Student: The target is the DAC domain of DNA integrity scanning protein DisA from Acetivibrio thermocellus: DDEIIEVLRMMAPGTSLREGLDNILLARTGALIVIGDSEKVLSLVDGGFYINKDYTPAHIYELAKMDGAIILSKDLKKILYANALLVPDTSIPTAETGTRHKTADRVAKQTGEVVVSISQRRNIITIYMGSRKYILRET

The starting antibody Fv, numbered sequentially along each chain, is: VH: QVQLQESGPGLVKPSQTLSLTCSFSGFSISNEDYMPGWIRQPSGKGLEWLAHIYSIGRAIYNPSLKSRLTISKDTSKNQVSLKITSVTAADTAVYFCARTNIKERYIDSWGQGTLVTVSS VL: DIQMTQSTSSLSASVGDRVTITCRASQSILDKLNWYQQKPGKAVKLLIYWASNLQSGVPSRFSGSGSGTDYTLTISSLQQEDFATYFCQQSFRQHPTFGQGTKLEIK

Structure prediction before any mutation:
């Protein structure tokens, strides 16, 4: 599956994205991050801060301290939104139990974009891609 | 230059369905950066947003009117339509179509409006 | 829903006057406040977007200011063509809402 390999490559250790995710994980703030700014994603965004700022690991680390979602451009050059409410179709089935993970799963299924959820309690990074789910653990 | 032109029935009887059409020129409703929409203004009153529709077909409606509204598009005619079911005198208004950028969300273009009167 | 309030429904002024129109949001809208001009028989015109940005083609006598919940539109020297109704609108939520409008009339 070339699609999952490309997704995992963008988050491989040493990448700028992975540095940002690891900083959030270590800070234990949790996060909900959508990688993709298609119309499908933007139509699910309600409120939040439209900032359109360059992506850096430091920027997403700080923005993740707020509740809500961060929306990144698909090329990972820009942070478009922070503190956004994502309103996916709640009829989309999900096996997840926590609100953040339910939202991530539904958004990924509804939009086809990559959605990353970082659990503050379980110290894990979960990647949602369509109906697929991948868990990245520290260590 | 973007132009928006509303077309409507002028007069509709209570309990019937009001149908409106907006024709666009200088702009394709398939453009992913924009969402057409509808706004109305009852006589002597403020503006009330009704709906937006994204190029992908997802529609967002005013919650207070959602059960009676349907927005749709016809890309072959470059037109966007609005239907309001079960109309009453309260639906008498000037109806405007509008265009909004999906990221910035302010309305950058409006039509001139078309009056619809609901009367027996 | 975010309620937008324009406390003044009608305002009389003379050509050359400085005019200020106010708008209040029921909660912070993070400067996502837009101003529109409406004249009878004409398409509504965007004047100011995101509190203070002047739309292209709009005369510089128009300006916007404010933050949080309180916003103003200012016309520094009123011209004959500026007699119209002015609406504020929040674009913070997907469900935009408008103020009731302020009609600016010639004195």
């Amino acid at each position: 599956d070339d699609e999952i390999i490309e997704v995992l490559r963008m988050m491989a250790p040493g990448t700028s994205l992975r540095e940002g995710l690891d900083n959030i994980l270590l800070a234990r703030t949790g996060a909900l991050i959508v990688i993709g700014d298609s119309e499908k994603v933007l139509s699910l965004v309600d409120g939040g801060f439209y900032i359109n700022k360059d992506y850096t690991p430091a920027h997403i680390y700080e923005l993740a301290k707020m509740d809500g979602a961060i929306i990144l451009s698909k090329d990972l050059k820009k942070i478009l939104y922070a503190n956004a409410l994502l309103v996916p179709d709640t009829s989309i089935p999900t096996a997840e139990t926590g609100t953040r993970h339910k939202t991530a799963d539904r958004v990924a299924k509804q939009t086809g974009e990559v959605v990353v959820s970082i659990s503050q309690r379980r110290n894990i990074i979960t990647i949602y891609m369509g109906s697929r789910k991948y868990i990245l653990r520290e260590t | 230059q973007v132009q928006l032109q509303e077309s409507g029935p002028g007069l509709v009887k209570p309990s019937q369905t009001l149908s409106l059409t907006c024709s666009f020129s200088g702009f394709s409703i398939s453009n992913e950066d924009y969402m057409p929409g509808w706004i109305r203004q009852p006589s002597g009153k403020g503006l009330e947003w009704l709906a937006h529709i994204y190029s992908i077909g997802r529609a967002i409606y005013n919650p207070s009117l959602k059960s009676r509204l349907t927005i749709s598009k016809d890309t072959s005619k470059n037109q966007v339509s609005l239907k309001i079911t079960s109309v009453t005198a309260a639906d008498t208004a000037v109806y405007f179509c509008a265009r909004t950028n999906i990221k910035e969300r302010y309305i950058d273009s409006w039509g001139q409006g078309t009056l619809v009167t609901v009367s027996s | 829903d975010i309620q937008m309030t324009q406390s003044t429904s009608s305002l009389s002024a003379s050509v050359g006057d400085r005019v200020t129109i106010t708008c209040r949001a029921s909660q912070s809208i993070l400067d996502k406040l837009n101003w529109y001009q409406q004249k009878p028989g004409k398409a509504v015109k965007l004047l100011i977007y995101w509190a203070s940005n002047l739309q292209s083609g709009v005369p510089s006598r128009f300006s916007g200011s404010g933050s949080g919940t309180d916003y103003t539109l200012t016309i520094s020297s009123l011209q004959q063509e500026d007699f119209a109704t002015y609406f504020c609108q929040q674009s913070f939520r997907q469900h935009p809402t408008f103020g009731q409008g302020t009609k600016l009339e010639i004195k």

Tutor: All structures and binding effects here are model predictions, so experiments might show something different.

Student: What does heavy-chain I102S with light-chain L30F do?

Tutor: Predicted binding is greatly reduced. Heavy-chain I102 rests against target E39 and L42, whereas serine only grazes E39. Either light-chain side chain meets target F49, so lost nonpolar packing at heavy-chain 102 is the likelier cause.

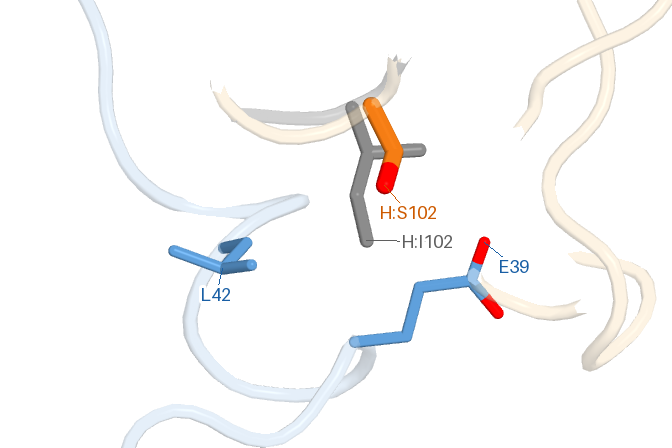
Heavy-chain I102S near target E39 and L42, with the old side chain gray, the new orange and target residues blue. In every panel, a dashed line is a polar contact in that particular model; the description keeps to bonds found in a majority of the models.

Student: And heavy-chain Y54K with light-chain L30I?

Tutor: This mutant is a far poorer predicted binder. Originally the tyrosine lies against target E39 and S43, and the leucine against F49. The mutant cannot be placed reliably, so contacts cannot explain the loss.

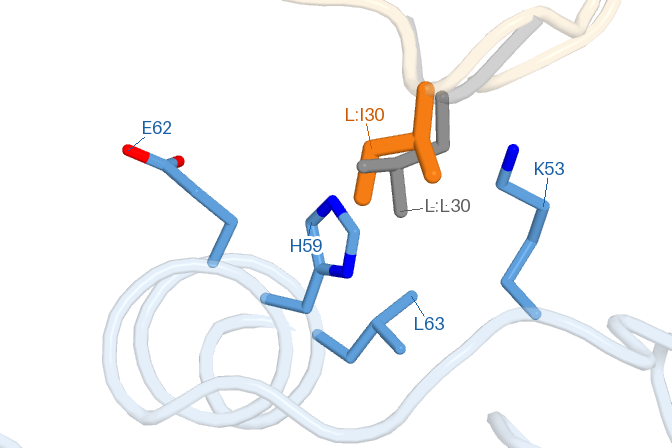
Light-chain L30I near target H59 and L63, with the old binder overlaid on the new pose.

Student: What about light-chain F92Y/Q94I?

Tutor: Predicted binding is about unchanged. Tyrosine stays against target G47 and G48 and adds a backbone hydrogen bond to G47. Isoleucine loses glutamine's bonds to the target backbone at S43 and V45. These effects may offset each other.

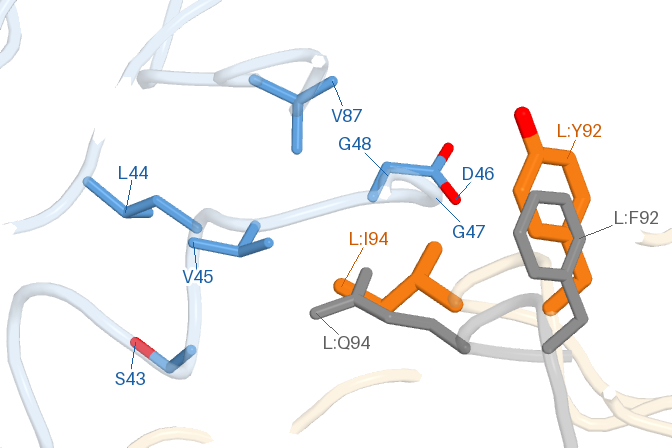
Light-chain F92Y/Q94I beside target S43 through G48.

Student: How does heavy-chain Y54F/R58Y fare?

Tutor: It comes out slightly behind in the prediction. The antibody docks differently: both positions leave target S43, with phenylalanine meeting F49, L63 and M66, and tyrosine hydrogen-bonding to H59 and the D54 backbone. That rearrangement obscures their individual effects.

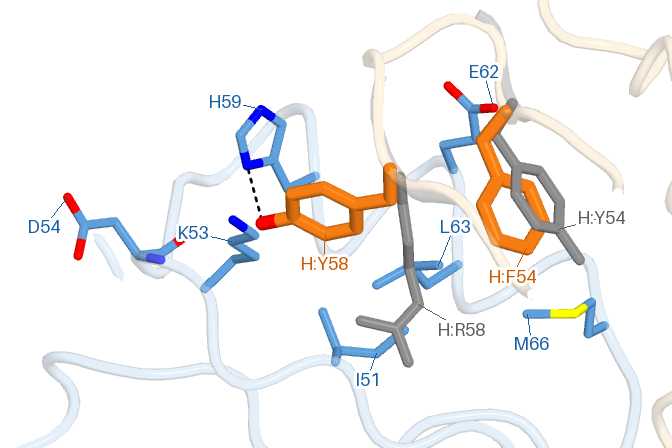
Heavy-chain Y54F/R58Y near target H59, L63 and M66, with the old binder overlaid on the new pose.

Student: And heavy-chain E32A/Y34N?

Tutor: Predicted binding holds about level, and the starting design remains the baseline. Both original residues only brush target E39. Alanine sits closer and asparagine makes no lasting contact. Removing a negative charge there may help, but heavy-chain K103 loses its salt bridge to target D37.

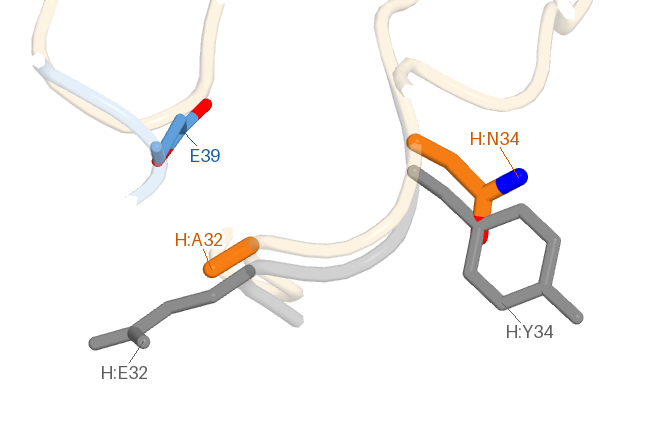
Heavy-chain E32A/Y34N near target E39.

Student: What happens with heavy-chain I102L/R105N?

Tutor: It is predicted to boost binding and becomes the baseline. Leucine preserves the packing against target E39 and L42. Asparagine gives up arginine's bonds to the target backbone at L42 and V45 and settles against Y50. The pose shifts, and the heavy-chain K103 backbone bonds to target Y50, so engaging that tyrosine may explain the gain.

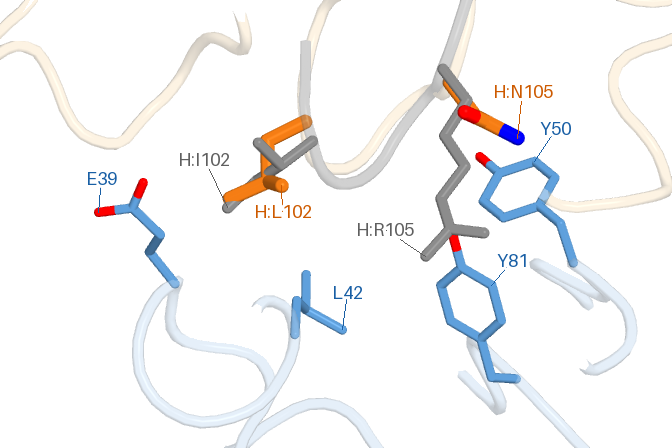
Heavy-chain I102L/R105N near target L42 and Y50, with the old binder overlaid on the new pose.

Student: What about heavy-chain L102Y with light-chain D31K?

Tutor: The pair is predicted to diminish binding sharply. The leucine fits against target E39 and L42, while the aspartate has no stable contact. Tyrosine might be too bulky, but without a dependable pose that is a guess.

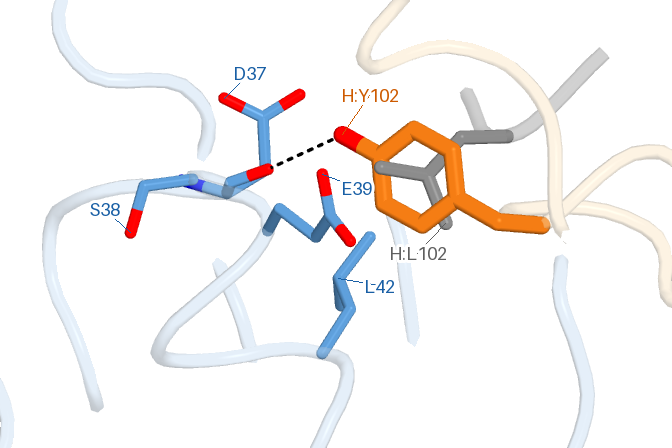
Heavy-chain L102Y near target D37, E39 and L42.

Student: And heavy-chain I60L/N105Q?

Tutor: This is a poorer predicted binder. Heavy-chain 60 loses only a faint contact with target V45, but the longer glutamine leaves target Y50 and merely skims V45 and Y81. As the pose shifts, heavy-chain R58 also releases target S43. Asparagine's shorter reach seems to fit better.

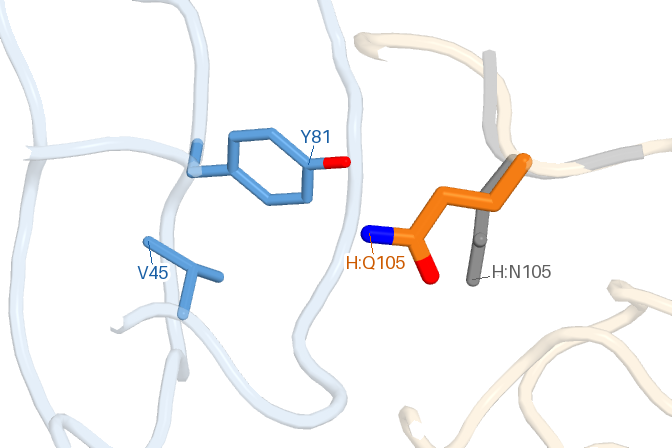
Heavy-chain N105Q near target V45 and Y81, with the old binder overlaid on the new pose.

Student: How about light-chain K32G/S91A?

Tutor: Predicted binding is improved, and both substitutions join the baseline. The lysine contacts target Y50 and I51, but holds its positive charge near K53. Glycine gives up those contacts and plausibly relieves the repulsion. Alanine, like serine, hardly reaches target Y50. Meanwhile, heavy-chain K103 and E104 gain packing against target L80 and N52, respectively.

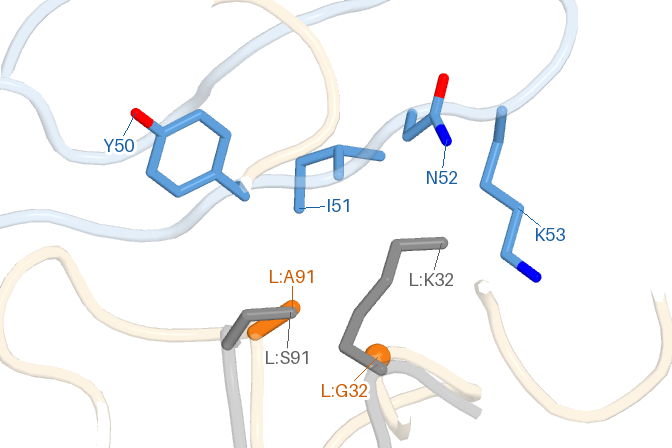
Light-chain K32G/S91A beside target Y50 through K53.

Student: What does heavy-chain S55H with light-chain R93L do?

Tutor: It falls far behind in the prediction. In the baseline, the serine hydrogen-bonds to target E39 and the arginine leans on F49. Histidine may not fit where a small hydroxyl does, but no trustworthy pose emerges to show which substitution matters.

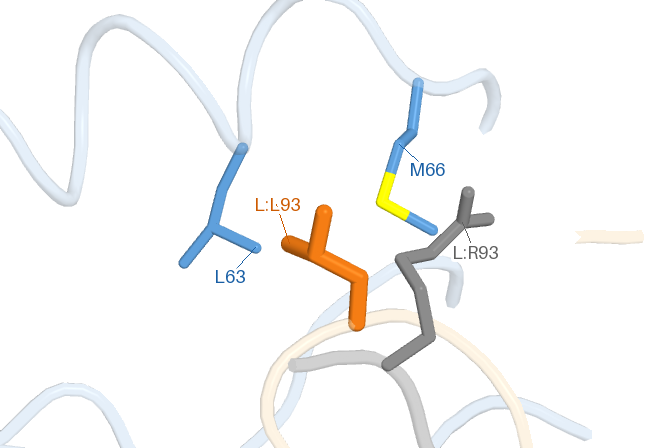
Light-chain R93L near target L63 and M66, with the old binder overlaid on the new pose.

Student: And heavy-chain I56S with light-chain Q94I?

Tutor: Predicted binding drops steeply. Serine loses most of the packing against target E39 and S43. The new isoleucine touches target Y50 but cannot reproduce glutamine's hydrogen bonds to the V45 and G47 backbone. Light-chain Q94I is tolerated alongside F92Y in the starting design, so any cost probably depends on context.

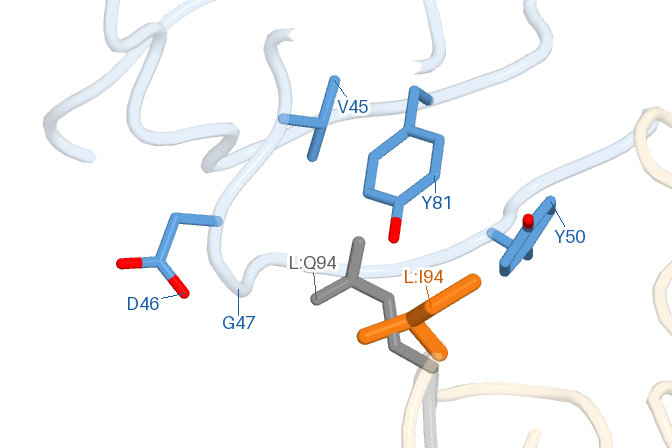
Light-chain Q94I near target V45, G47 and Y50.

Student: What about heavy-chain I56A with light-chain D31E?

Tutor: Predicted binding is essentially unchanged, so the baseline stays. Alanine loses isoleucine's packing but bonds to target E39 through its backbone, and glutamate preserves the salt bridge to target K53. A large side chain at heavy-chain 56 thus appears dispensable.

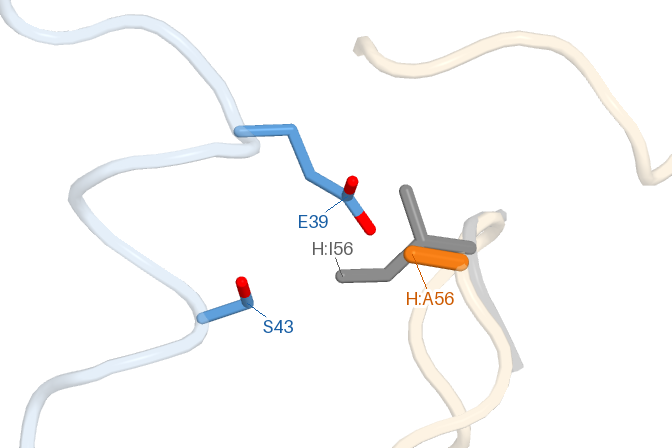
Heavy-chain I56A near target E39 and S43.

Student: How does light-chain W50H/Q94S fare?

Tutor: It is a much poorer predicted binder. Tryptophan spans target Y50, I51 and N52, whereas the smaller histidine makes only glancing contact. Serine keeps the bond to the target G47 backbone but loses V45. Both losses could contribute.

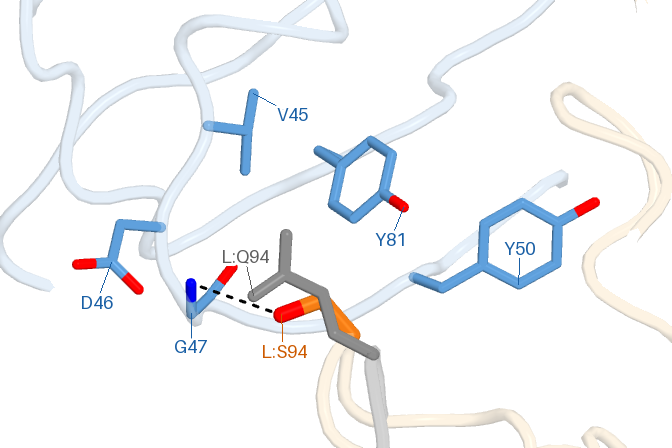
Light-chain Q94S near target V45 and G47.

Student: And heavy-chain R58K/I60R?

Tutor: It comes out slightly ahead in the prediction and becomes the baseline. Lysine retains the hydrogen bond to the target S43 backbone and adds packing there. Where isoleucine has no lasting contact, arginine reaches the target V45 backbone. A long hydrogen-bond donor may account for the small gain.

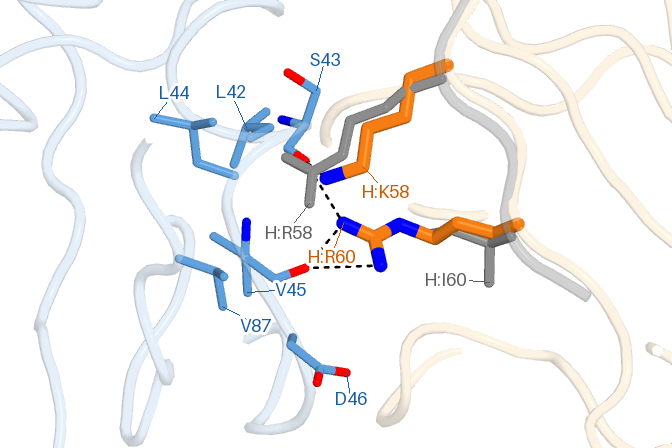
Heavy-chain R58K/I60R near target S43 and V45.

Student: What happens with heavy-chain Y54L/R60W?

Tutor: Predicted binding stays much the same, and neither substitution is kept. Leucine covers target E39 and S43 as tyrosine does. Tryptophan trades the bond to target V45 for contact with S43, suggesting that packing can compensate.

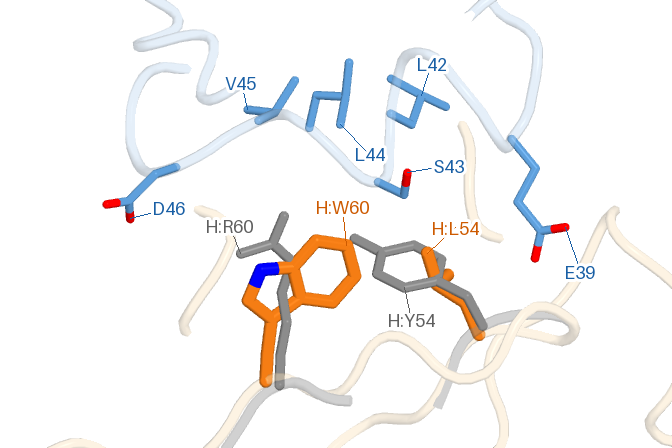
Heavy-chain Y54L/R60W near target E39, S43 and V45.

Student: And heavy-chain K58Q with light-chain F92V?

Tutor: This mutant is predicted to diminish binding greatly. Glutamine still bonds to target S43, though no longer to its backbone, and valine keeps phenylalanine's contacts with target F49 and Y50. Elsewhere, packing against target N52 and Y81 is reduced while other contacts form, so the size of the drop is not well explained.

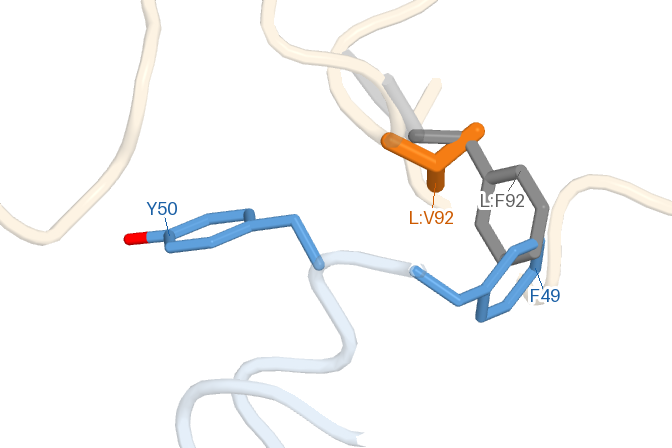
Light-chain F92V beside target F49 and Y50.

Student: Which design is best overall?

Tutor: The one carrying heavy-chain R58K/I60R/I102L/R105N and light-chain K32G/S91A. It is a far better predicted binder than the start, with a confidently modelled interface. Its sequence is: VH: QVQLQESGPGLVKPSQTLSLTCSFSGFSISNEDYMPGWIRQPSGKGLEWLAHIYSIGKARYNPSLKSRLTISKDTSKNQVSLKITSVTAADTAVYFCARTNLKENYIDSWGQGTLVTVSS VL: DIQMTQSTSSLSASVGDRVTITCRASQSILDGLNWYQQKPGKAVKLLIYWASNLQSGVPSRFSGSGSGTDYTLTISSLQQEDFATYFCQQAFRQHPTFGQGTKLEIK

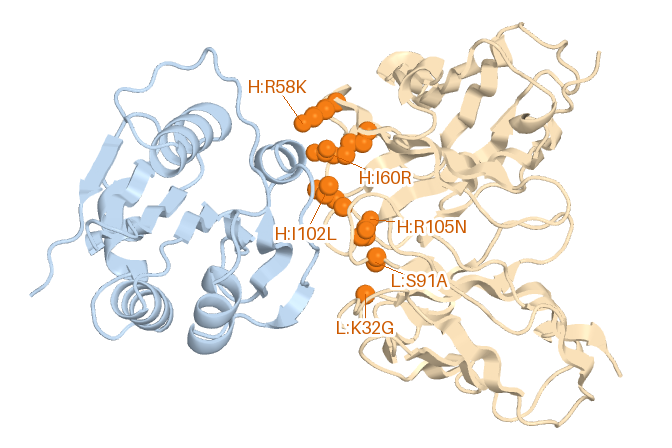
The final complex, with the target pale blue, the binder pale orange and side chains that differ from the start as orange spheres.

Student: What does this target want from a binder?

Tutor: Every mutant pairs two substitutions, so individual preferences are inferences. Along the target helix bearing E39, L42 and S43, the predictions favor an aliphatic side chain at heavy-chain 102, tyrosine or leucine at heavy-chain 54, and a small hydrogen-bonding serine at heavy-chain 55. The target backbone at S43, V45 and G47 suits long donors, namely heavy-chain K58 and R60 and light-chain Q94, although R60 seems replaceable.

Around target F49 through N52, they favor aromatic light-chain W50 and F92, the long side chain of light-chain R93, and the short amide of heavy-chain N105. Charges are best complemented, with heavy-chain K103 facing target D37 and an acid at light-chain 31 facing target K53.

The predictions argue against lysine at light-chain 32 or heavy-chain 54, serine or tyrosine at heavy-chain 102, and shrinking the light-chain aromatics at 50 and 92.